Nanobody design against a cyclic nucleotide-binding domain-containing protein

The target, a cyclic nucleotide-binding domain-containing protein, has this sequence: MAGKFVISKGNDGKSYFVLKAGNGEVILQSQGYSSQSACENGIESVRKNSQDDGRFEKKTAKDGRFYFGLNASNGQQIGKSQMYKSESGRNNGISSVARNAPDAKVVEE

The starting binder is this nanobody: EVQLVESGGGLVQAGGSLRLSCVASGIIEGYNVMAWYRQPPGNERDWVATIVNGDIDYADSVKGRFTVSRDNAKNTLYLQMNSLEPEDTATYYCWDFRNDIWGQGTLVTVSS

The predicted pose of the binder on its target:
Amino acid sequence: MAGKFVISKGNDGKSYFVLKAGNGEVILQSQGYSSQSACENGIESVRKNSQDDGRFEKKTAKDGRFYFGLNASNGQQIGKSQMYKSESGRNNGISSVARNAPDAKVVEE
Amino acid sequence: EVQLVESGGGLVQAGGSLRLSCVASGIIEGYNVMAWYRQPPGNERDWVATIVNGDIDYADSVKGRFTVSRDNAKNTLYLQMNSLEPEDTATYYCWDFRNDIWGQGTLVTVSS
């Protein structure tokens, strides 16, 4: 029932990860990393920081849609959510990341 | 700017099959995460499937009946829908997760 992290290489040569919830829906995406090992470190940072409610930053886009970021202790954003139509959807997304990230396995593709 | 265009929708009887296509008009730079969603008449969009490179996941309601594939040479994402049921009636959308780009949708109507 745990979700999974999926690492893949973009067409820019950088490594990325996404977090999928247990049902398979993508709930968090990363920035591009210069190496796979940096990307894996980002995943570990998500596992740790997702357990601290204060690391989630609730945001509103210019078009009025809702999203969130997840920050490391140094303030750097380590993950960004999809866009939600409602605050409740966004808040459910935060809960989903916190629930899925700690034990999610890593799949490399 | 990249655009997504879905096609392949239509009227089909229950038990039938359809294959939807989603064509991207340009190169999506960086990381590519694509998904299929559907919006039944009068309802909100529901998640159908996600593809991250070769890692594909399906909603429980379509698992075993729907298959996603990709042809990178044609910038095309496919949704093969088999054993269609009236409850699959919806407008189907493809979505580029990273860039938040949606297609205009293609209507699938499944009659009993």
């Amino acid at each position: 029932m745990a979700g999974k992290f999926v690492i893949s290489k973009g067409n820019d040569g950088k490594s990325y990860f996404v977090l999928k919830a247990g049902n398979g829906e993508v709930i968090l995406q990363s920035q591009g990393y210069s190496s796979q090992s940096a990307c894996e470190n980002g995943i570990e940072s998500v596992r740790k920081n997702s357990q601290d409610d204060g690391r989630f930053e609730k945001k509103t886009a210019k078009d009025g849609r809702f999203y969130f970021g997840l920050n490391a202790s140094n303030g750097q954003q380590i993950g960004k959510s999809q866009m939600y139509k409602s605050e409740s959807g966004r808040n459910n997304g935060i809960s989903s990341v916190a629930r899925n990230a700690p034990d999610a396995k890593v799949v490399e593709e | 700017e990249v655009q997504l265009v879905e096609s392949g929708g239509g009227l089909v009887q229950a038990g039938g099959s359809l294959r939807l296509s989603c064509v991207a008009s340009g190169i999506i730079e960086g990381y590519n995460v694509m998904a299929w969603y559907r919006q039944p008449p009068g309802n909100e969009r529901d998640w159908v499937a996600t593809i991250v490179n070769g890692d594909i996941d399906y909603a429980d309601s379509v698992k075993g009946r729907f298959t996603v594939s990709r042809d990178n040479a044609k910038n095309t994402l496919y949704l093969q829908m088999n054993s269609l049921e009236p409850e699959d009636t919806a407008t189907y959308y493809c979505w580029d997760f990273r860039n938040d780009i949606w297609g205009q949708g293609t209507l699938v109507t499944v009659s009993s």

The site spans target strands carrying Lys4, Val6, Tyr16, Val18, Lys20, Gln29 and Lys80, and loops carrying Asn11, Asn23 to Val26, and Ser81 to Met83. Numbering is sequential along each chain, without an antibody scheme. All structures and binding effects here, however plausible, are computed rather than measured. Each candidate changes the best design so far and is compared with it.

Problem. In the binder's CDR3, Phe97 packs on target Val26, Gln29 and Gln82, and Asp100 forms a salt bridge with target Arg65. Explain what changing phenylalanine 97 to tyrosine and aspartate 100 to tyrosine does to predicted binding.

Solution. It enhances predicted binding, and both changes are kept. Tyr97 packs on target Val26 and Gln82, and its backbone hydrogen-bonds to Gln29. Tyr100 lies against target Lys80, Gln82 and Met83 and hydrogen-bonds to the Ser81 backbone. This broad contact may outweigh the lost salt bridge, though neither change can be credited alone.

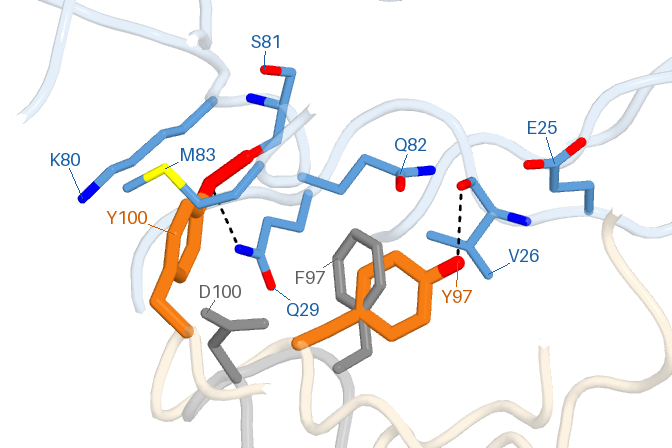
Phenylalanine 97 and aspartate 100 (gray) become tyrosines (orange) near target Val26, Gln29 and Lys80 to Met83 (blue). The close-ups each come from a single predicted structure, whose polar contacts are dashed; the text goes by what most predictions agree on, which may be fewer bonds.

Problem. CDR3 Arg98 rests on target Tyr16 and hydrogen-bonds to the Ser30 backbone. Does changing arginine 98 to glutamate tighten the modelled hold on the target?

Solution. Seemingly not; the predicted grip stays similar, and Arg98 remains. Glu98 only grazes target Tyr16, Gln29 and Lys80, while contacts shift elsewhere. Positive charge appears dispensable here.

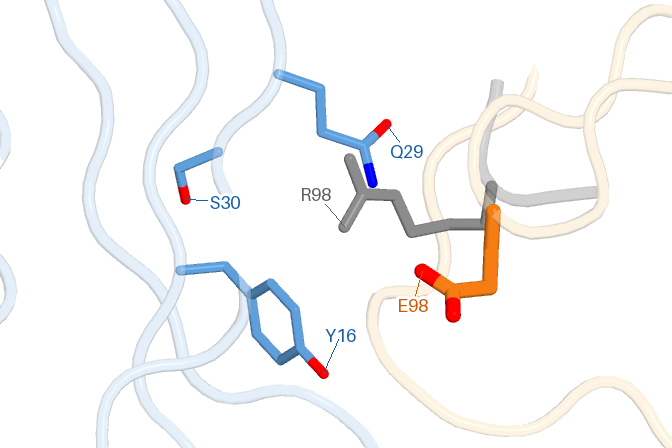
Arginine 98 to glutamate, with target Tyr16, Gln29 and Ser30.

Problem. CDR2 Thr50 lightly touches target Gly24, Glu25 and Val26. Does changing threonine 50 to methionine give a tighter or a looser predicted binder?

Solution. Far looser in the prediction, with no reliable placement on the target. The longer methionine may not fit beneath this target loop.

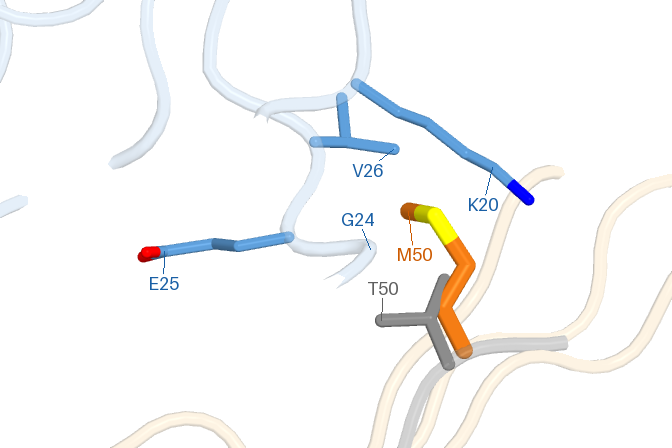
Threonine 50 to methionine, with target Lys20 and Gly24 to Val26.

Problem. CDR1 Ile28 hydrogen-bonds through its backbone to target Asn11, while binder Tyr97 contacts target Val26, Gln29 and Gln82. A colleague expects poorer binding from changing isoleucine 28 to leucine and tyrosine 97 to arginine. Does the prediction agree?

Solution. Yes, predicted binding is much poorer, and the complex cannot be modelled with confidence. Losing the aromatic ring is a plausible cause, but this candidate cannot separate the two changes.

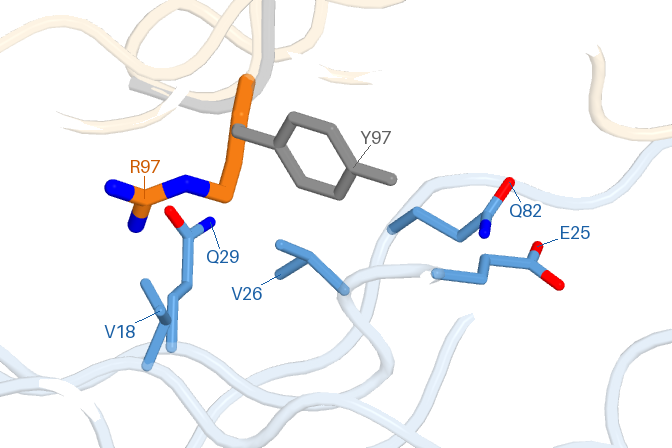
Tyrosine 97 to arginine, laid onto the earlier pose, with target Val18, Val26, Gln29 and Gln82.

Problem. Binder Ile28 still has its backbone bond to target Asn11. Would changing isoleucine 28 to valine be a predicted gain or loss?

Solution. Neither; predicted binding is about the same, and Ile28 stays. Valine keeps the bond, as suits a contact made by the main chain.

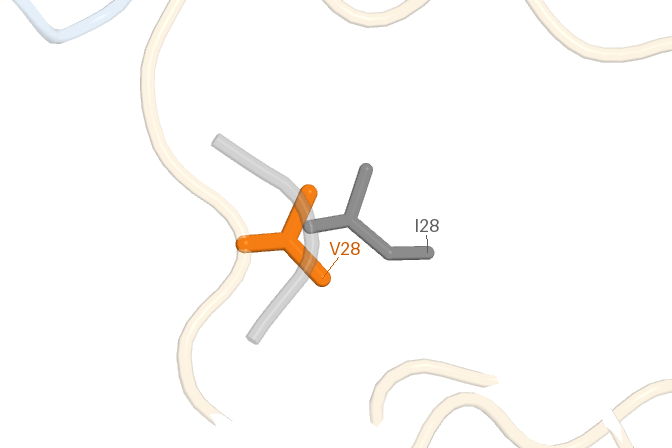
Isoleucine 28 to valine, with no target residue close enough to draw.

Problem. Binder Tyr97 packs on target Val26 and Gln82 and bonds to Gln29. Does changing tyrosine 97 to arginine, by itself, leave predicted binding unchanged?

Solution. No, predicted binding drops sharply, and no dependable pose emerges. This change is therefore enough to account for the earlier pair's result. A flexible, charged side chain probably replaces a ring poorly against the target's hydrophobic Val26.

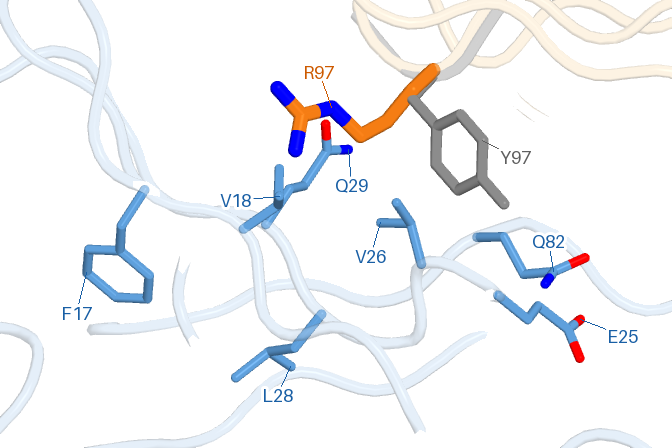
Tyrosine 97 to arginine alone, laid onto the earlier pose, with target Val26, Gln29 and Gln82.

Problem. CDR2 Tyr58 just brushes target Asn23. Explain what changing tyrosine 58 to glutamate does to predicted binding.

Solution. It leaves predicted binding essentially unchanged, and Tyr58 stays. Glu58 makes the same faint contact, suggesting a peripheral position.

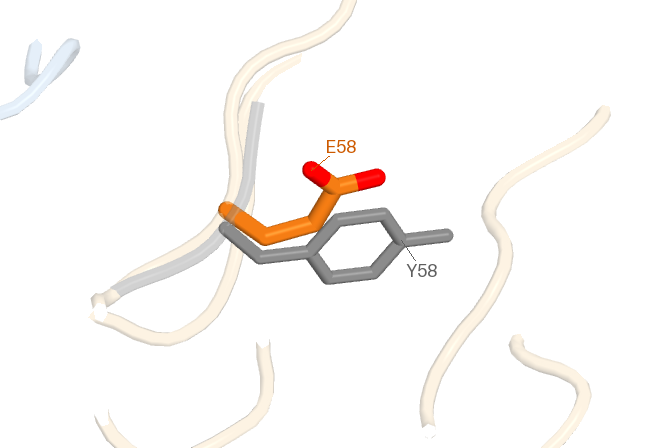
Tyrosine 58 to glutamate, with no target residue close enough to draw.

Problem. CDR1 Tyr31 hydrogen-bonds to target Ser8 and packs on Ser8, Tyr16 and Val18. Does changing tyrosine 31 to asparagine tighten the modelled hold?

Solution. Seemingly yes; the predicted grip improves, and Asn31 joins the best design so far. It retains only the packing on target Tyr16, so the contacts do not explain the gain. A compact polar residue may let CDR1 settle more comfortably.

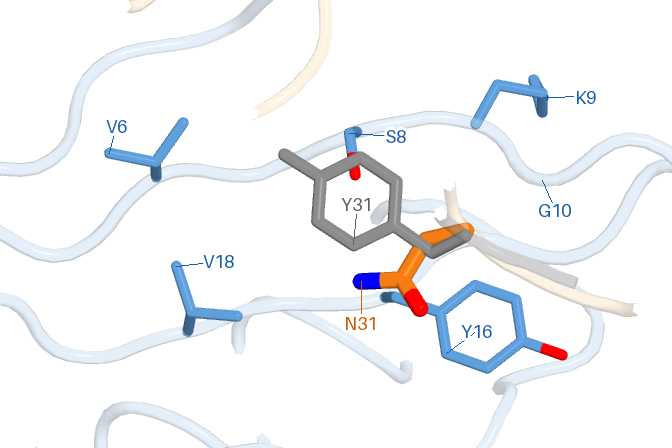
Tyrosine 31 to asparagine, with target Ser8, Tyr16 and Val18.

Problem. CDR1 Val33 packs on target Val18. Does changing valine 33 to asparagine give a tighter or a looser predicted binder?

Solution. Much looser, by prediction. Asn33 scarcely reaches target Ser8 and Val18. Binder Asp57 loses its salt bridge to target Lys4, and binder Tyr97 its packing on target Gln82. A polar amide likely spoils a hydrophobic contact that helps seat neighboring loops.

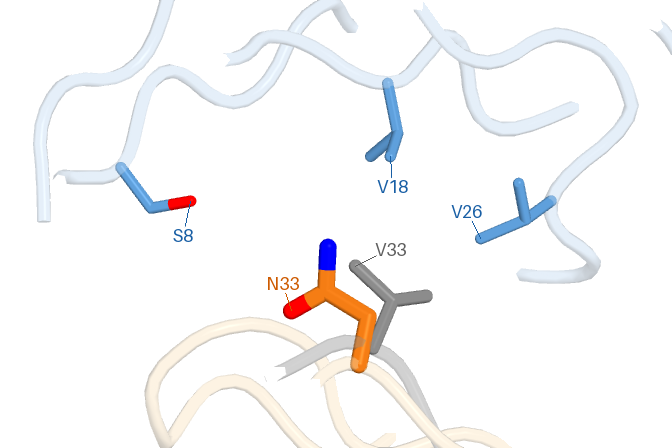
Valine 33 to asparagine, with target Ser8, Val18 and Val26.

Problem. Binder Tyr97 contacts target Val26, Gln29 and Gln82. A colleague expects poorer binding from changing tyrosine 97 to asparagine. Does the prediction agree?

Solution. Yes, predicted binding is far weaker, with no trustworthy pose. Neither a long charged residue nor a short neutral one substitutes here, which points to a need for the ring's flat, nonpolar surface.

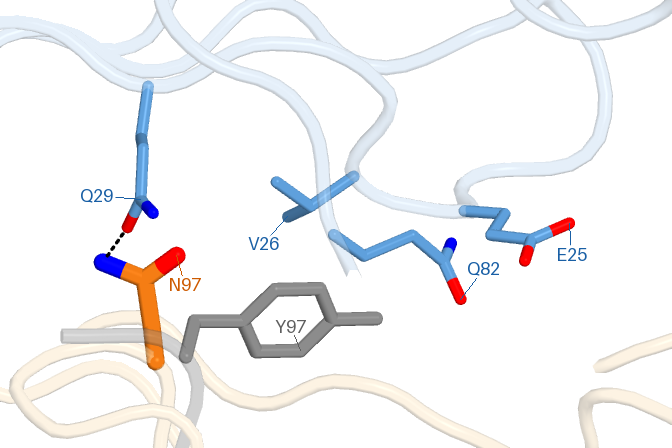
Tyrosine 97 to asparagine, with target Glu25, Val26, Gln29 and Gln82.

Problem. CDR1 Glu29 makes only glancing contact with target Asn11. Would changing glutamate 29 to asparagine be a predicted gain or loss?

Solution. Neither; predicted binding is comparable, and Glu29 remains. Asn29 skims target Asn11 and Asp12, probably too lightly to matter.

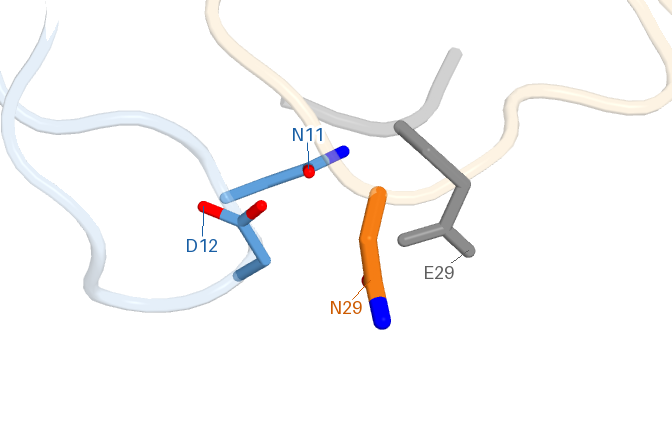
Glutamate 29 to asparagine, with target Asn11 and Asp12.

Problem. CDR2 Ile56 hardly touches target Lys20. Does changing isoleucine 56 to tryptophan leave predicted binding unchanged?

Solution. No, predicted binding falls steeply, and the binder's placement becomes uncertain. So faint a contact cannot explain this. The bulky ring may disturb the flanking binder residues Asp55 and Asp57, which pair with target Lys4 and Lys20.

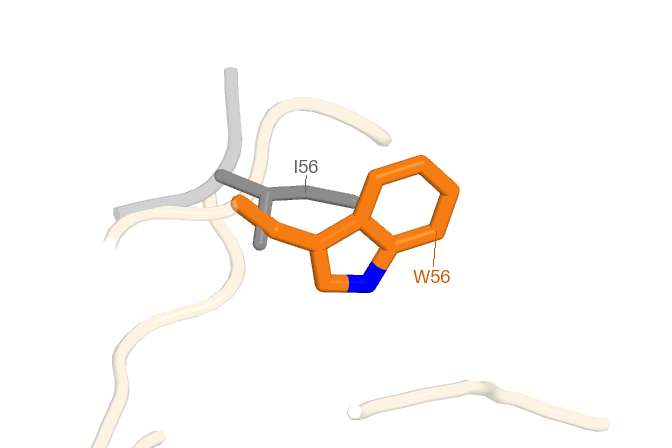
Isoleucine 56 to tryptophan, with no target residue close enough to draw.

Problem. Binder Arg98 packs on target Tyr16 and bonds to the Ser30 backbone. Explain what changing arginine 98 to tyrosine does to predicted binding.

Solution. It enhances predicted binding, and Tyr98 is carried forward. Its ring packs on target Tyr16 and Lys80, and its backbone hydrogen-bonds to Gln29 and Lys80. Binder Asn31 gains a bond to target Gln29 and binder Asn32 packs on target Asn11, although two hydrogen bonds elsewhere disappear. The ring likely fits between an aromatic neighbor and lysine's hydrocarbon stem, steadying CDR3.

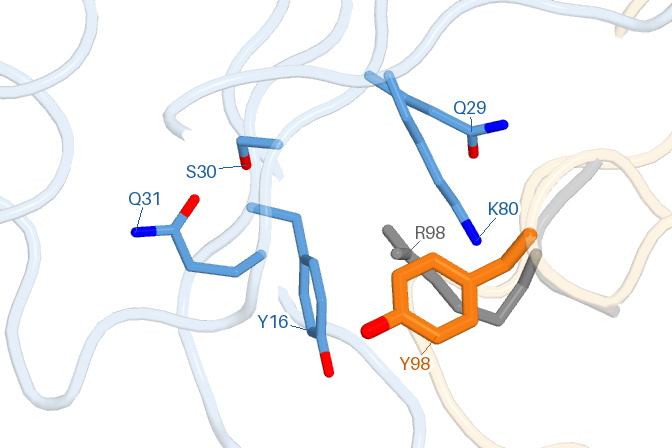
Arginine 98 to tyrosine, with target Tyr16, Gln29, Ser30 and Lys80.

Problem. Binder Asn31 now packs on target Tyr16 and hydrogen-bonds to Gln29. Does changing asparagine 31 to glutamine tighten the modelled hold?

Solution. Seemingly not; the predicted grip loosens. Gln31 finds no lasting contact, and binder Asn32 stops packing on target Asn11. The extra methylene may carry the amide out of position.

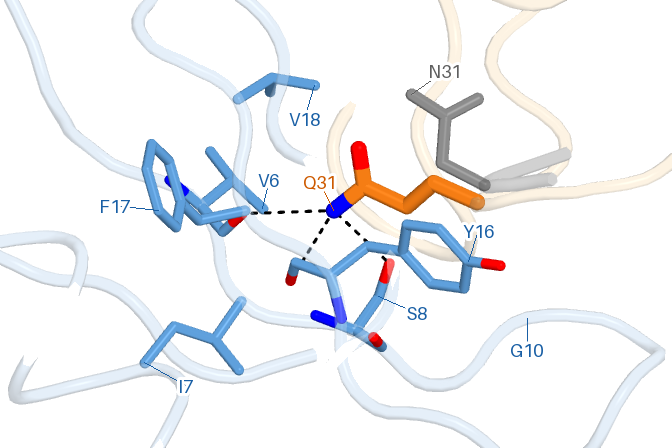
Asparagine 31 to glutamine, with target Ser8, Tyr16 and Val18.

Problem. In CDR3, Trp95 packs on target Met83, while Tyr98 contacts target Tyr16, Gln29 and Lys80. Does changing tryptophan 95 to threonine and tyrosine 98 to leucine give a tighter or a looser predicted binder?

Solution. Looser, by prediction. Thr95 has no stable contact, and Leu98 keeps only the backbone bond to target Gln29. Lost aromatic packing is the likely reason, but each change's share is unknown.

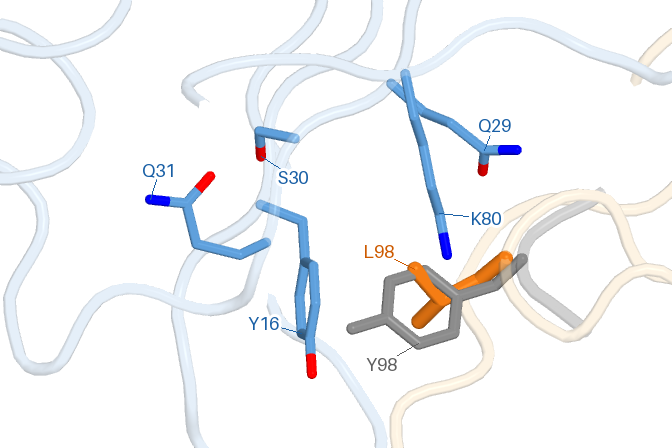
Tyrosine 98 to leucine, with target Tyr16, Gln29 and Lys80.

Problem. Binder Asn31 contacts target Tyr16 and Gln29. A colleague expects poorer binding from changing asparagine 31 to tyrosine, the starting residue. Does the prediction agree?

Solution. Yes, predicted binding weakens. Tyr31 packs on target Asn11 instead, and binder Ile28 loses its bond to that residue. The large ring appears to push CDR1 into a less favorable arrangement.

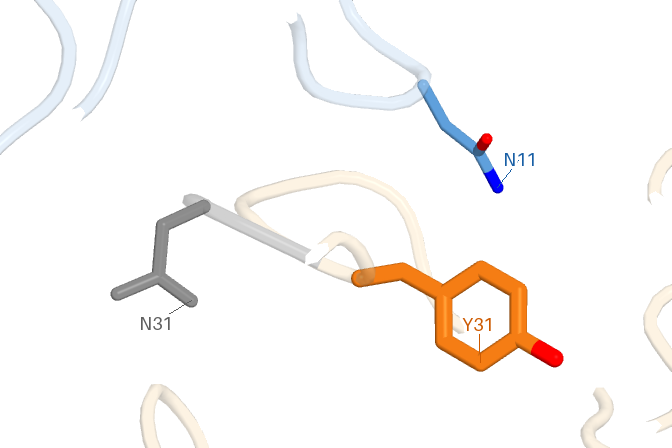
Asparagine 31 to tyrosine, with the old binder laid onto the new pose beside target Asn11.

Problem. Binder Tyr98 packs on target Tyr16 and Lys80, with backbone bonds to Gln29 and Lys80. Would changing tyrosine 98 to asparagine be a predicted gain or loss?

Solution. A predicted loss. Asn98 hydrogen-bonds to target Gln29 but offers none of the packing, and binder Asn31 loses its own bond to Gln29. This single change supports the inference that the ring matters.

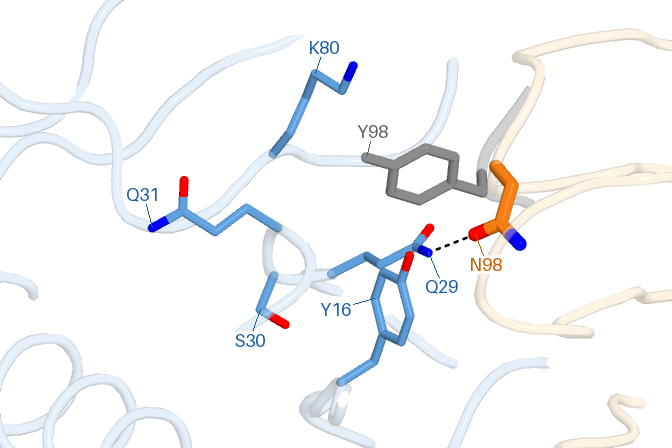
Tyrosine 98 to asparagine, with target Tyr16, Gln29 and Lys80.

Problem. CDR2 Asp57 forms salt bridges with target Lys4 and Lys20 and packs on Gly24. Does changing aspartate 57 to tyrosine leave predicted binding unchanged?

Solution. No, predicted binding drops greatly, and no convincing complex is found. Tyrosine removes the charge that complements both lysines, and its bulk may also crowd the site.

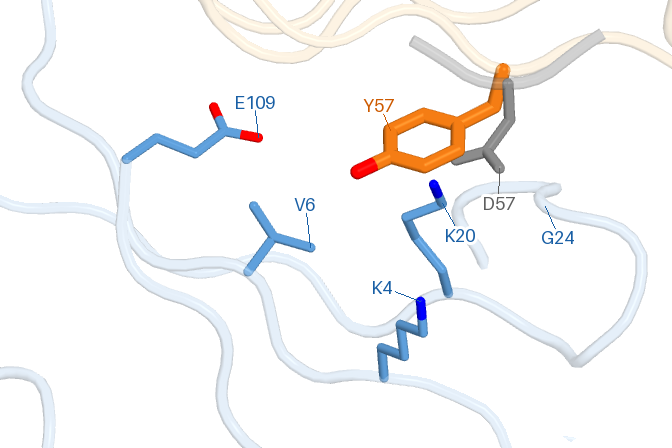
Aspartate 57 to tyrosine, with target Lys4, Lys20 and Gly24.

Problem. Binder Asn31 packs on target Tyr16 and bonds to Gln29. Explain what changing asparagine 31 to isoleucine does to predicted binding.

Solution. It strongly impairs predicted binding. Ile31 packs on target Ser8 and Tyr16, but its side chain cannot hydrogen-bond to Gln29. Binder Asn32 and Tyr98 also lose their packing on target Asn11 and Lys80, respectively. With the glutamine and tyrosine results, this suggests that both compactness and polarity count here.

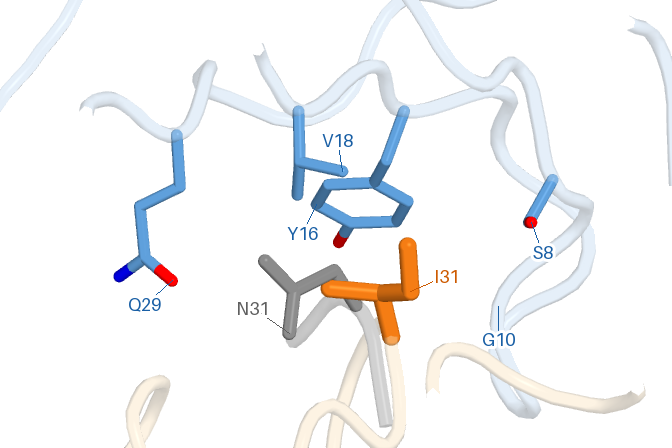
Asparagine 31 to isoleucine, with target Ser8, Tyr16, Val18 and Gln29.

The best design overall carries Asn31, Tyr97, Tyr98 and Tyr100. It is predicted to bind far better than the start, with moderate confidence in the modelled interface. Its sequence is: EVQLVESGGGLVQAGGSLRLSCVASGIIEGNNVMAWYRQPPGNERDWVATIVNGDIDYADSVKGRFTVSRDNAKNTLYLQMNSLEPEDTATYYCWDYYNYIWGQGTLVTVSS

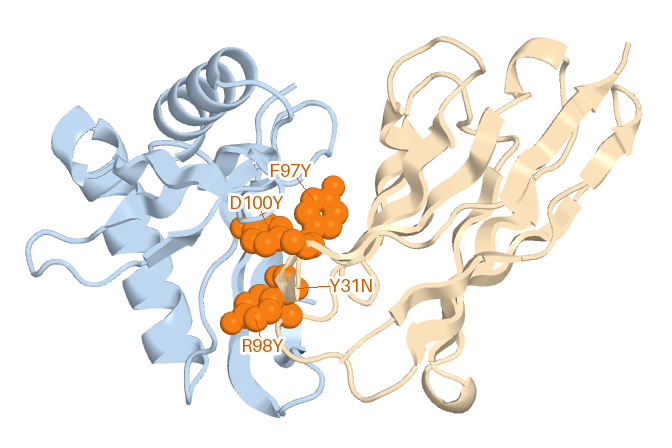
The final complex, with the target pale blue, the binder pale orange and the changed side chains as orange spheres.

Against this target, the predictions favor an aromatic CDR3: a ring at binder position 97 against target Val26, and tyrosine at 98 against target Tyr16 and Lys80. Binder Trp95 and Tyr100 cover the target's Met83 region, though neither is tested alone. In CDR1, they favor compact, polar asparagine at 31 and hydrophobic valine at 33. In CDR2, they favor keeping Asp57, which joins the untested Asp55 in pairing with target Lys4 and Lys20.

Binder positions 28, 29 and 58 tolerate the single changes tried. The predictions argue against arginine or asparagine at 97, asparagine at 33 or 98, larger or hydrophobic residues at 31, tyrosine at 57, and added bulk at 50 or 56, even though those two positions make little direct contact.